Designing a nanobody against the regulator HpaR

A histidine at the end of a helix stands out in this site on HpaR, the homoprotocatechuate degradation operon regulator of Pseudomonadota. Nearby, leucines and alanines form a largely nonpolar surface. The structures and every change in binding described here come from prediction, not measurement.

Target sequence: MARDQAFTHRNLPLLLLKAREALMQNRRPALRAHGLSDQQWRVLRVLAEPAHAAGLDTGTLAREAHLLGPSLTGMLVRMEAAGLVQRERSAEDARRSVVRATPAGAALAASLRQAIEAQYGELEAHIGPQRLTQLYALLDELIALQGSDEEQETEDMTSLASAANPLTGSVA

Starting nanobody sequence: QVQLQESGGGLVQAGGSLRLSCAASGSLSRITFAGWYRQAPGKQREFVAISFGGASNDAGSVKGRFTISRDNAKNTVYLQMNSLEPEDTAVYYCNVANENSEYWGQGTQVTVSA

Predicted complex (target, then binder):
Amino acid sequence: MARDQAFTHRNLPLLLLKAREALMQNRRPALRAHGLSDQQWRVLRVLAEPAHAAGLDTGTLAREAHLLGPSLTGMLVRMEAAGLVQRERSAEDARRSVVRATPAGAALAASLRQAIEAQYGELEAHIGPQRLTQLYALLDELIALQGSDEEQETEDMTSLASAANPLTGSVA
Amino acid sequence: QVQLQESGGGLVQAGGSLRLSCAASGSLSRITFAGWYRQAPGKQREFVAISFGGASNDAGSVKGRFTISRDNAKNTVYLQMNSLEPEDTAVYYCNVANENSEYWGQGTQVTVSA
Repeated sequence: MARDQAFTHRNLPLLLLKAREALMQNRRPALRAHGLSDQQWRVLRVLAEPAHAAGLDTGTLAREAHLLGPSLTGMLVRMEAAGLVQRERSAEDARRSVVRATPAGAALAASLRQAIEAQYGELEAHIGPQRLTQLYALLDELIALQGSDEEQETEDMTSLASAANPLTGSVA
Repeated sequence: QVQLQESGGGLVQAGGSLRLSCAASGSLSRITFAGWYRQAPGKQREFVAISFGGASNDAGSVKGRFTISRDNAKNTVYLQMNSLEPEDTAVYYCNVANENSEYWGQGTQVTVSA
């Protein structure tokens, strides 16, 4: 019977989701008090980095904030209306926009970053800095597994192509 | 040009209250961000209360004891500080910003004695 066999491991993706939600619950009220969604905060956080003071084109911003382009466009309209960001057309390509944080947006971002860092300080005090560092390392390892599998798959395809065409492989 | 001047600081006993004022010289219309920050000796500057648009938020370190407010007719931002503790001793700074500009005050000392 199927119910006589249980999974050996815990549901790690669900556990990670629950852990993420637990960490986010203290942040969402402060973000929503200022009209920011989690995604809008990701955008503002990227634009408020000192390296990005001159602004970013929308394609780069979408990649840095890990967002889809269509979602970003509507979000930027709302953020601009709230006085958080400014958008300008690129002088070199009128189809491209450059986005930067306004002084008010940067000031809001700085205050929120400070509050978030204080929450991390409390977490660190609770579980210990060494255990927190170990957690980061383990998460990095999990994330890297996807890249490692992709690299192996690419090498396997390259090896198969070389074997199927020996002349191309022997010229190298 | 806008200059900000804080006032209302001083010495107060633990458990007491103070109201800080931040008066602007010049036009301050269209402020979208207002904030109060503090810096204690040997520490980094930290926010204590901010206002953006129609909403406000205070830092966890002050836990609901401080309230930021604004009087547009007087061109002034306020910080109401209640239930003061010795740990609140610091220089307090006013910060305002809009889409184009950001301004900081010179600071006012607040000292809370046990």

Numbering runs sequentially along each chain, without an antibody scheme, and edits always refer to the binder. At the start, the binder's F33 in CDR1 lies against the target helix carrying A104, A107 and L108, while framework F47 meets that helix at S111 and Q114. CDR2 covers the histidine, target H34, and CDR3 sits by target G83 and T102 to A104. Each design is compared with the best design so far, initially the starting nanobody.

Could F33→T + F52→L + N57→D give the binder a tighter hold on the target? No, the predicted hold is looser. The edits remove the F33 ring from the target helix and the F52 ring from target H34, L84 and L108, and add a charge beside H34. Smaller side chains may cover this surface poorly, though the variant has no reliable pose to confirm it.

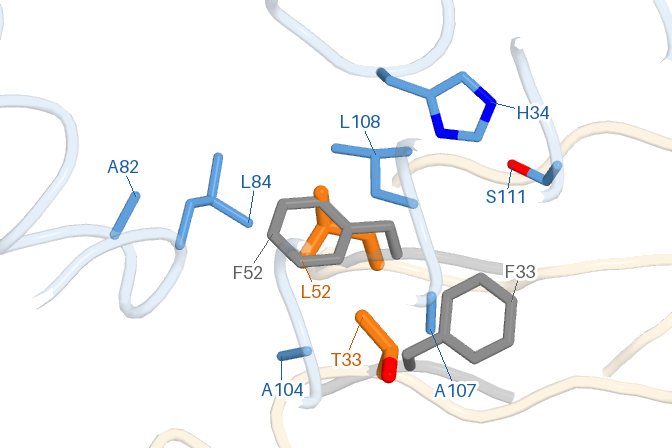
F52→L and F33→T near target H34, L84, A104 and L108, with old side chains gray, new ones orange and target residues blue. Here and below, any dashes link polar atoms that lie close in one sampled model; the text goes by what most predictions agree on, which may be fewer bonds.

True or false: I50→L + F52→I + N98→P + E102→I would outperform the best design so far. False, it is predicted to underperform, and its placement is uncertain. The binder's I50 and F52 both rest on target H34 before the edits. In CDR3, N98 makes a backbone hydrogen bond with target A104, which proline might disturb because it restricts the backbone and lacks an amide hydrogen.

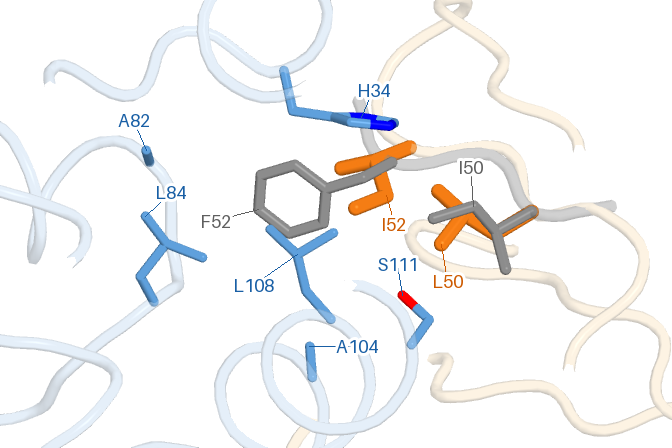
F52→I and I50→L overlaid on the earlier pose, near target H34, L84 and L108.

How would F33→Y + N57→S + N98→T change the binder's engagement with the target? It weakens the modelled engagement, and no dependable pose emerges. Tyrosine keeps the ring but brings a hydroxyl toward the nonpolar target A104, A107 and L108, while serine shortens the side chain touching target H34. Either could contribute.

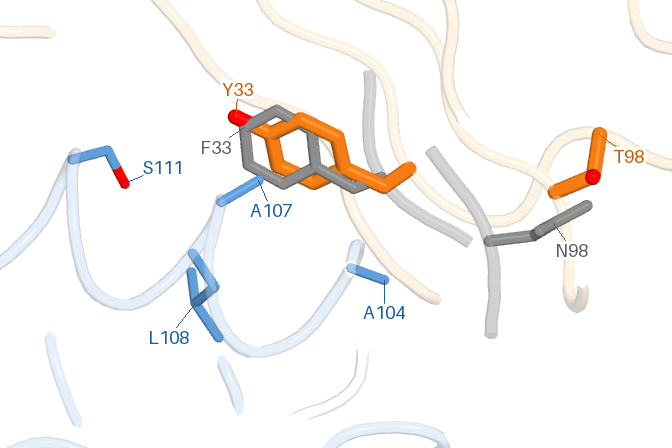
F33→Y and N98→T overlaid on the earlier pose, near target A104, A107 and L108.

Does F52→Y + S56→P + N100→F + S101→G weaken or strengthen the grip? The prediction is a weaker grip, with an unsettled pose. Of the original residues, only F52 is well seated, and a hydroxyl may suit its leucine neighbors on the target poorly. Proline and glycine could also alter the shapes of CDR2 and CDR3.

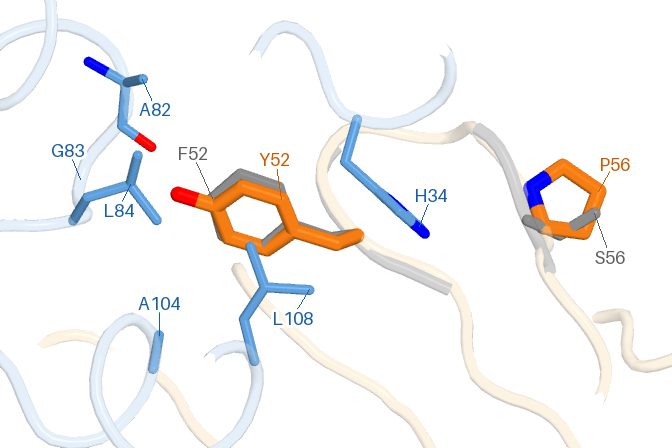
F52→Y and S56→P overlaid on the earlier pose, near target H34, L84 and L108.

What would you expect N100→R to do to the strength of binding? It is predicted to strengthen it. In CDR3, the asparagine only brushes target Q86 and P103, and the arginine only brushes P103, so direct contacts do not explain the gain. The binder's T32 now settles against target A104, suggesting a small adjustment of the loops. This becomes the best design so far.

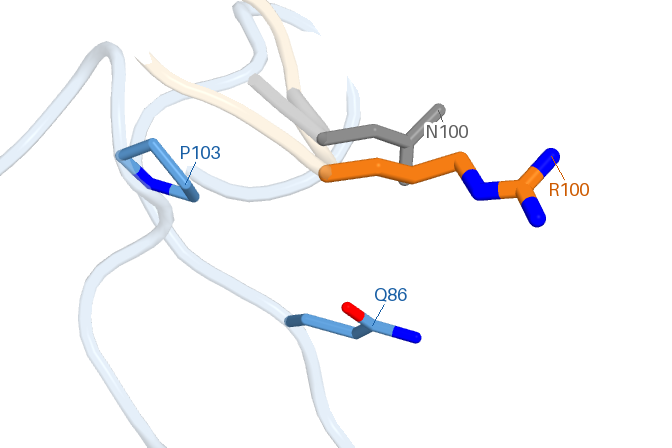
N100→R beside target Q86 and P103.

True or false: T32→I + N98→T + E99→R makes the nanobody a weaker binder. False, it is predicted to become stronger. I32 keeps the contact with target A104 and extends to G83. T98 preserves the backbone hydrogen bond with A104. Where E99 lay against target G83 and T102, R99 hydrogen-bonds to the backbone of target E80, a natural role for a long, positive donor near a helix end. These gains may outweigh the loss of the binder's I50 contact with target S111 and its A97 contact with P103. All three edits carry forward.

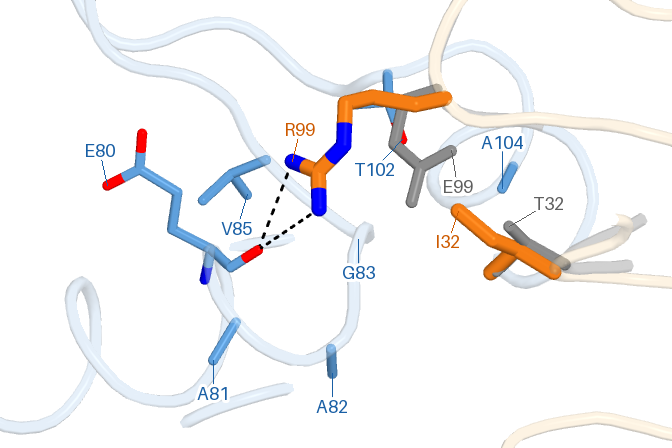
E99→R and T32→I near target E80, G83, T102 and A104.

Could I32→V + F52→L + R100→I tighten the hold? No, the computed hold is looser. V32 still meets target G83 and A104, L52 still meets target L84 and L108, and I100 merely grazes target P103. The binder's R99 even adds contact with G83. Smaller side chains may fill the same spaces less well, but the contacts give no clear explanation.

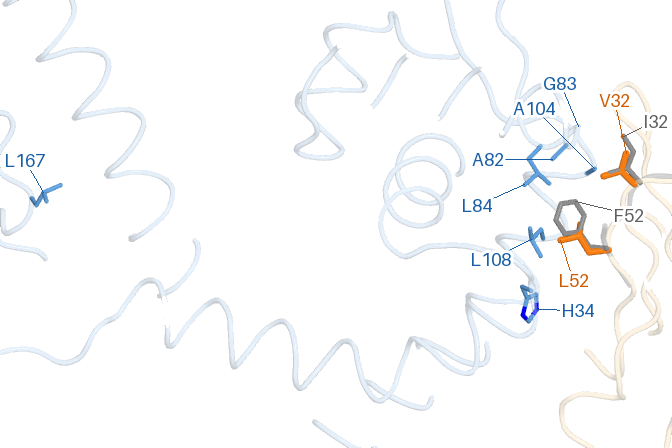
F52→L and I32→V near target G83, L84, A104 and L108.

True or false: F33→I + N57→M + T98→F would beat the best design so far. False, it is predicted to fall far short, without a trustworthy pose. By now the binder's F33 spans target A104, A107, L108 and S111, a stretch isoleucine may be too small to cover. The edits also replace N57, which touches target A33, and add bulk at the backbone hydrogen bond with A104.

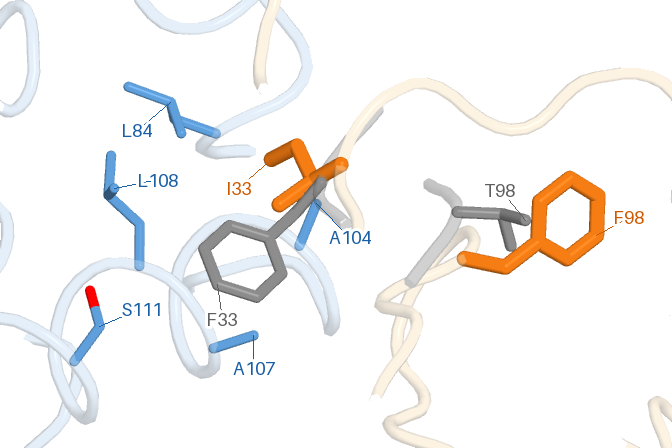
F33→I and T98→F overlaid on the earlier pose, near target A104, A107, L108 and S111.

How would G53→L + G54→D + S56→R + S101→D change engagement? It strengthens engagement in the model. L53 gains a faint contact with target A82, D54 stays clear of the target, and R56 and D101 only skim target A33 and P103, as the serines did. The binder's N57 now rests on target H34. Replacing two flexible glycines may steady CDR2, although no edit is tested alone. All four are kept.

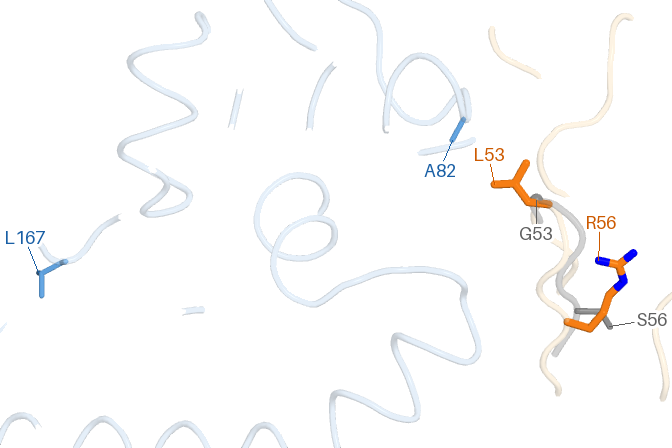
G53→L and S56→R with target A82 and L167.

Does A34→M in CDR1 weaken or strengthen the grip? It is predicted to weaken it greatly. Neither side chain makes steady contact with the target, yet the pose shifts. The binder's F33 loses target A107, and F47 loses both its packing and its backbone hydrogen bond with target Q114. The larger methionine may push on neighboring binder residues and displace the binding surface.

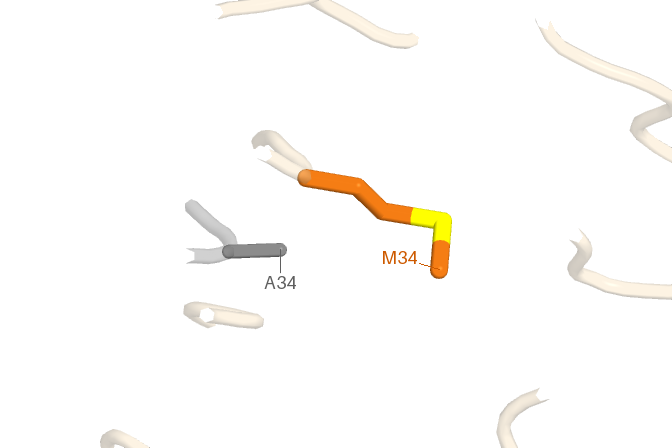
A34→M in the binder, with no target residue close enough to be drawn.

What should F52→M + L53→Y + R99→Y + D101→N do to binding? It is expected to weaken it sharply, and the pose is unresolved. The edits give up the F52 ring against target L84 and L108 and the arginine that bonds to target E80. These seem likelier causes than the changes at binder positions 53 and 101, which had only glancing contacts.

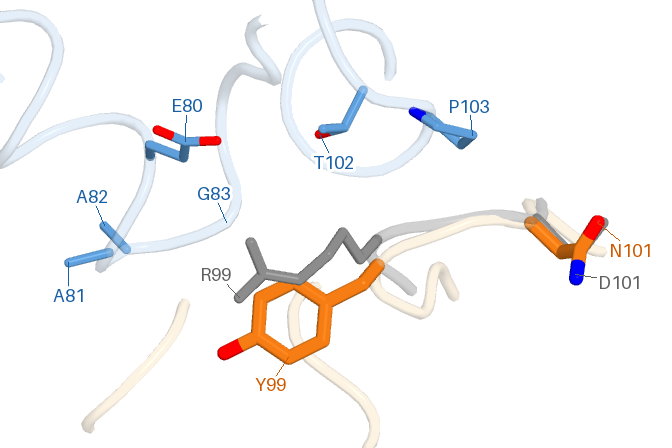
R99→Y and D101→N overlaid on the earlier pose, near target E80, G83 and P103.

True or false: I32→V + A97→G + R100→L makes the binder weaker. True, it is predicted to be much weaker, with no convincing placement. The binder's I32 and A97 both touch target A104, and each loses a methyl group, which may loosen the fit around that small residue. The favorable R100 is also removed.

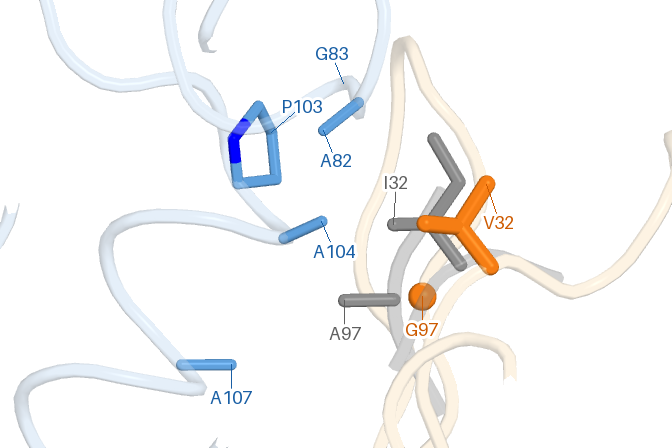
I32→V and A97→G overlaid on the earlier pose, near target G83, P103 and A104.

Could I32→P + L53→G + A97→G + R100→H give a tighter hold? No, the modelled hold is far looser. P32 keeps target A104 but loses G83, G53 loses the light touch on target A82, and G97 only grazes target P103 and A104. H100 remains marginal, near target Q86 and P103. Thinner nonpolar packing is a plausible cause.

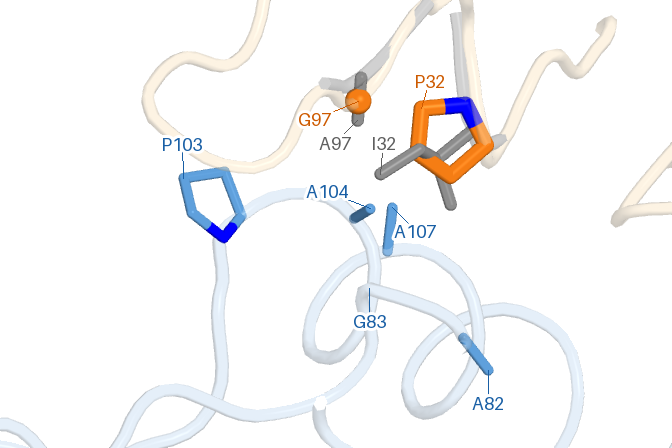
I32→P and A97→G near target G83, P103 and A104.

True or false: F33→N would outperform the best design so far. False, it is predicted to do far worse. The asparagine touches target A104 and hydrogen-bonds to its backbone, but gives up A107, L108 and S111. The binder's I50 picks up target L108. This single edit suggests that a new hydrogen bond cannot repay the loss of a broad nonpolar ring on this helix.

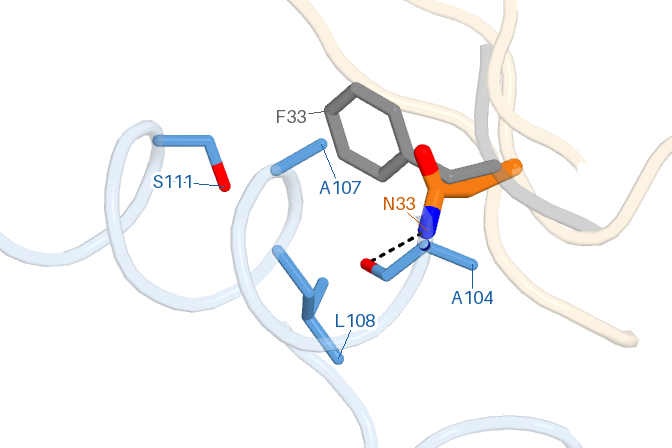
F33→N beside target A104, A107, L108 and S111.

How would I32→S + F33→I + F52→M + E102→M change engagement? It weakens predicted engagement severely and leaves the pose in doubt. Both rings flanking target L108 disappear, and a small polar serine replaces the isoleucine over target G83 and A104. The binder's E102 is only peripheral, so lost packing from the other three seems the likelier explanation.

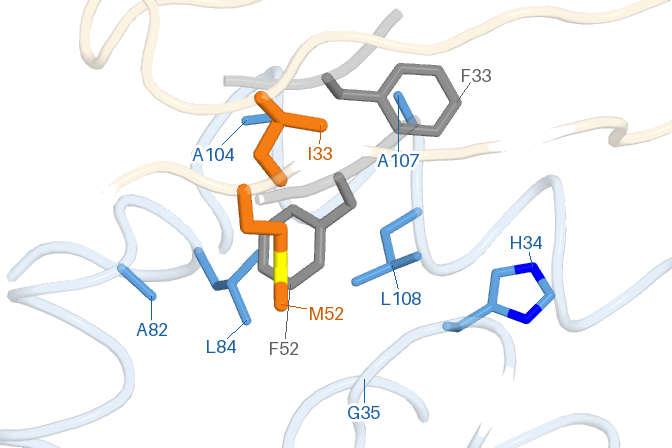
F52→M and F33→I near target L84, A104, A107 and L108.

Does L28→I + A55→I + D58→S weaken or strengthen the grip? It strengthens the computed grip. Binder positions 28 and 58 have no steady target contact before or after. In CDR2, A55 only skims target A33, H34 and G35, whereas I55 sits against H34 and G35. The binder's F47 trades packing on target Q114 for H34, while N57 loses its packing on H34. Better nonpolar cover of the histidine may explain the gain, though I55 is not tested alone. All three edits carry forward.

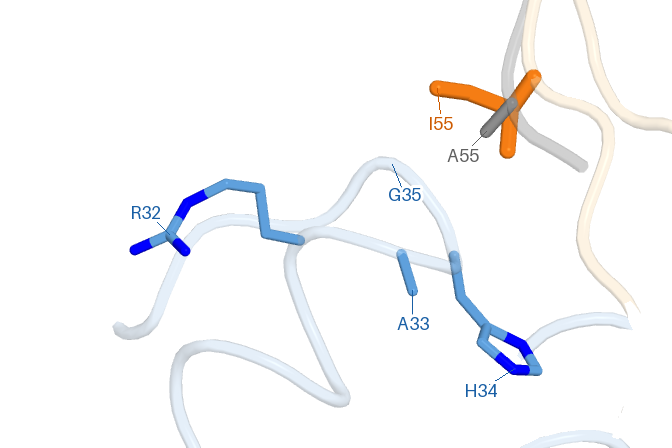
A55→I beside target R32, A33, H34 and G35.

What would you expect from I50→L + A97→V + T98→R? Much weaker predicted binding, with no reliable pose. Leucine changes the shape of a side chain resting on target H34. The other edits enlarge two CDR3 residues that sit against or bond to target A104, where room may be limited.

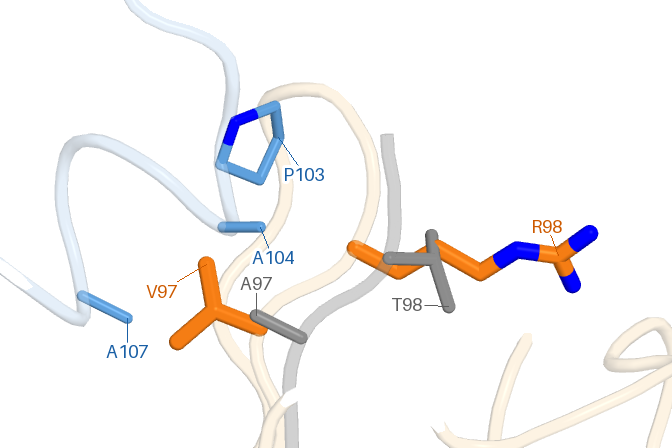
A97→V and T98→R overlaid on the earlier pose, near target P103, A104 and A107.

True or false: I50→E + F52→M + R99→H + E102→I makes the binder weaker. True, the predicted loss is large, and the pose is uncertain. A charge replaces nonpolar packing on target H34, the ring leaves target L84 and L108, and histidine may be too short to reach the backbone of target E80 as arginine does.

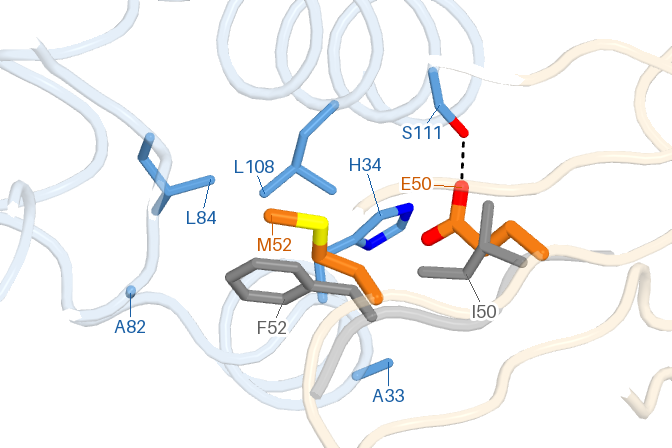
F52→M and I50→E near target H34, L84 and L108.

The best design overall combines L28→I + T32→I + G53→L + G54→D + A55→I + S56→R + D58→S + N98→T + E99→R + N100→R + S101→D. It is predicted to bind far better than the start, with a confidently modelled interface.

Final nanobody sequence: QVQLQESGGGLVQAGGSLRLSCAASGSISRIIFAGWYRQAPGKQREFVAISFLDIRNSAGSVKGRFTISRDNAKNTVYLQMNSLEPEDTAVYYCNVATRRDEYWGQGTQVTVSA

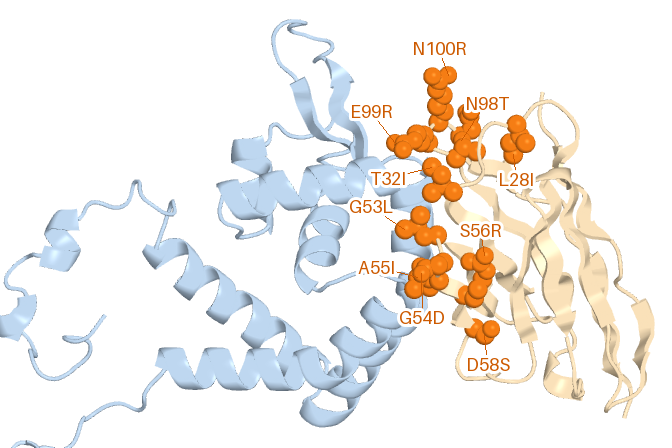
The final complex, with the target pale blue, the binder pale orange and side chains that differ from the start as orange spheres.

For this target, the predictions favor broad nonpolar cover of the helix from A104 to S111 and of neighboring L84. The binder supplies it with F33 and F52, and every design replacing either fares worse, although only F33 is tested alone. Around target A104, the favored arrangement is I32, a small A97 and a backbone hydrogen bond from position 98. Target H34 is covered by the binder's F47, I50 and I55 and hydrogen-bonds with N57. At the edges, R99 bonds to the backbone of target E80, and the F47 backbone bonds to target Q114. Arginine is also favored at binder position 100, for reasons the contacts leave open.

The clearest things to avoid, by these predictions, are a small polar residue at binder position 33 and a bulky one at binder position 34. With less certainty, since the edits come in groups, the predictions also discourage shrinking I32, resizing A97, or replacing I50 or R99.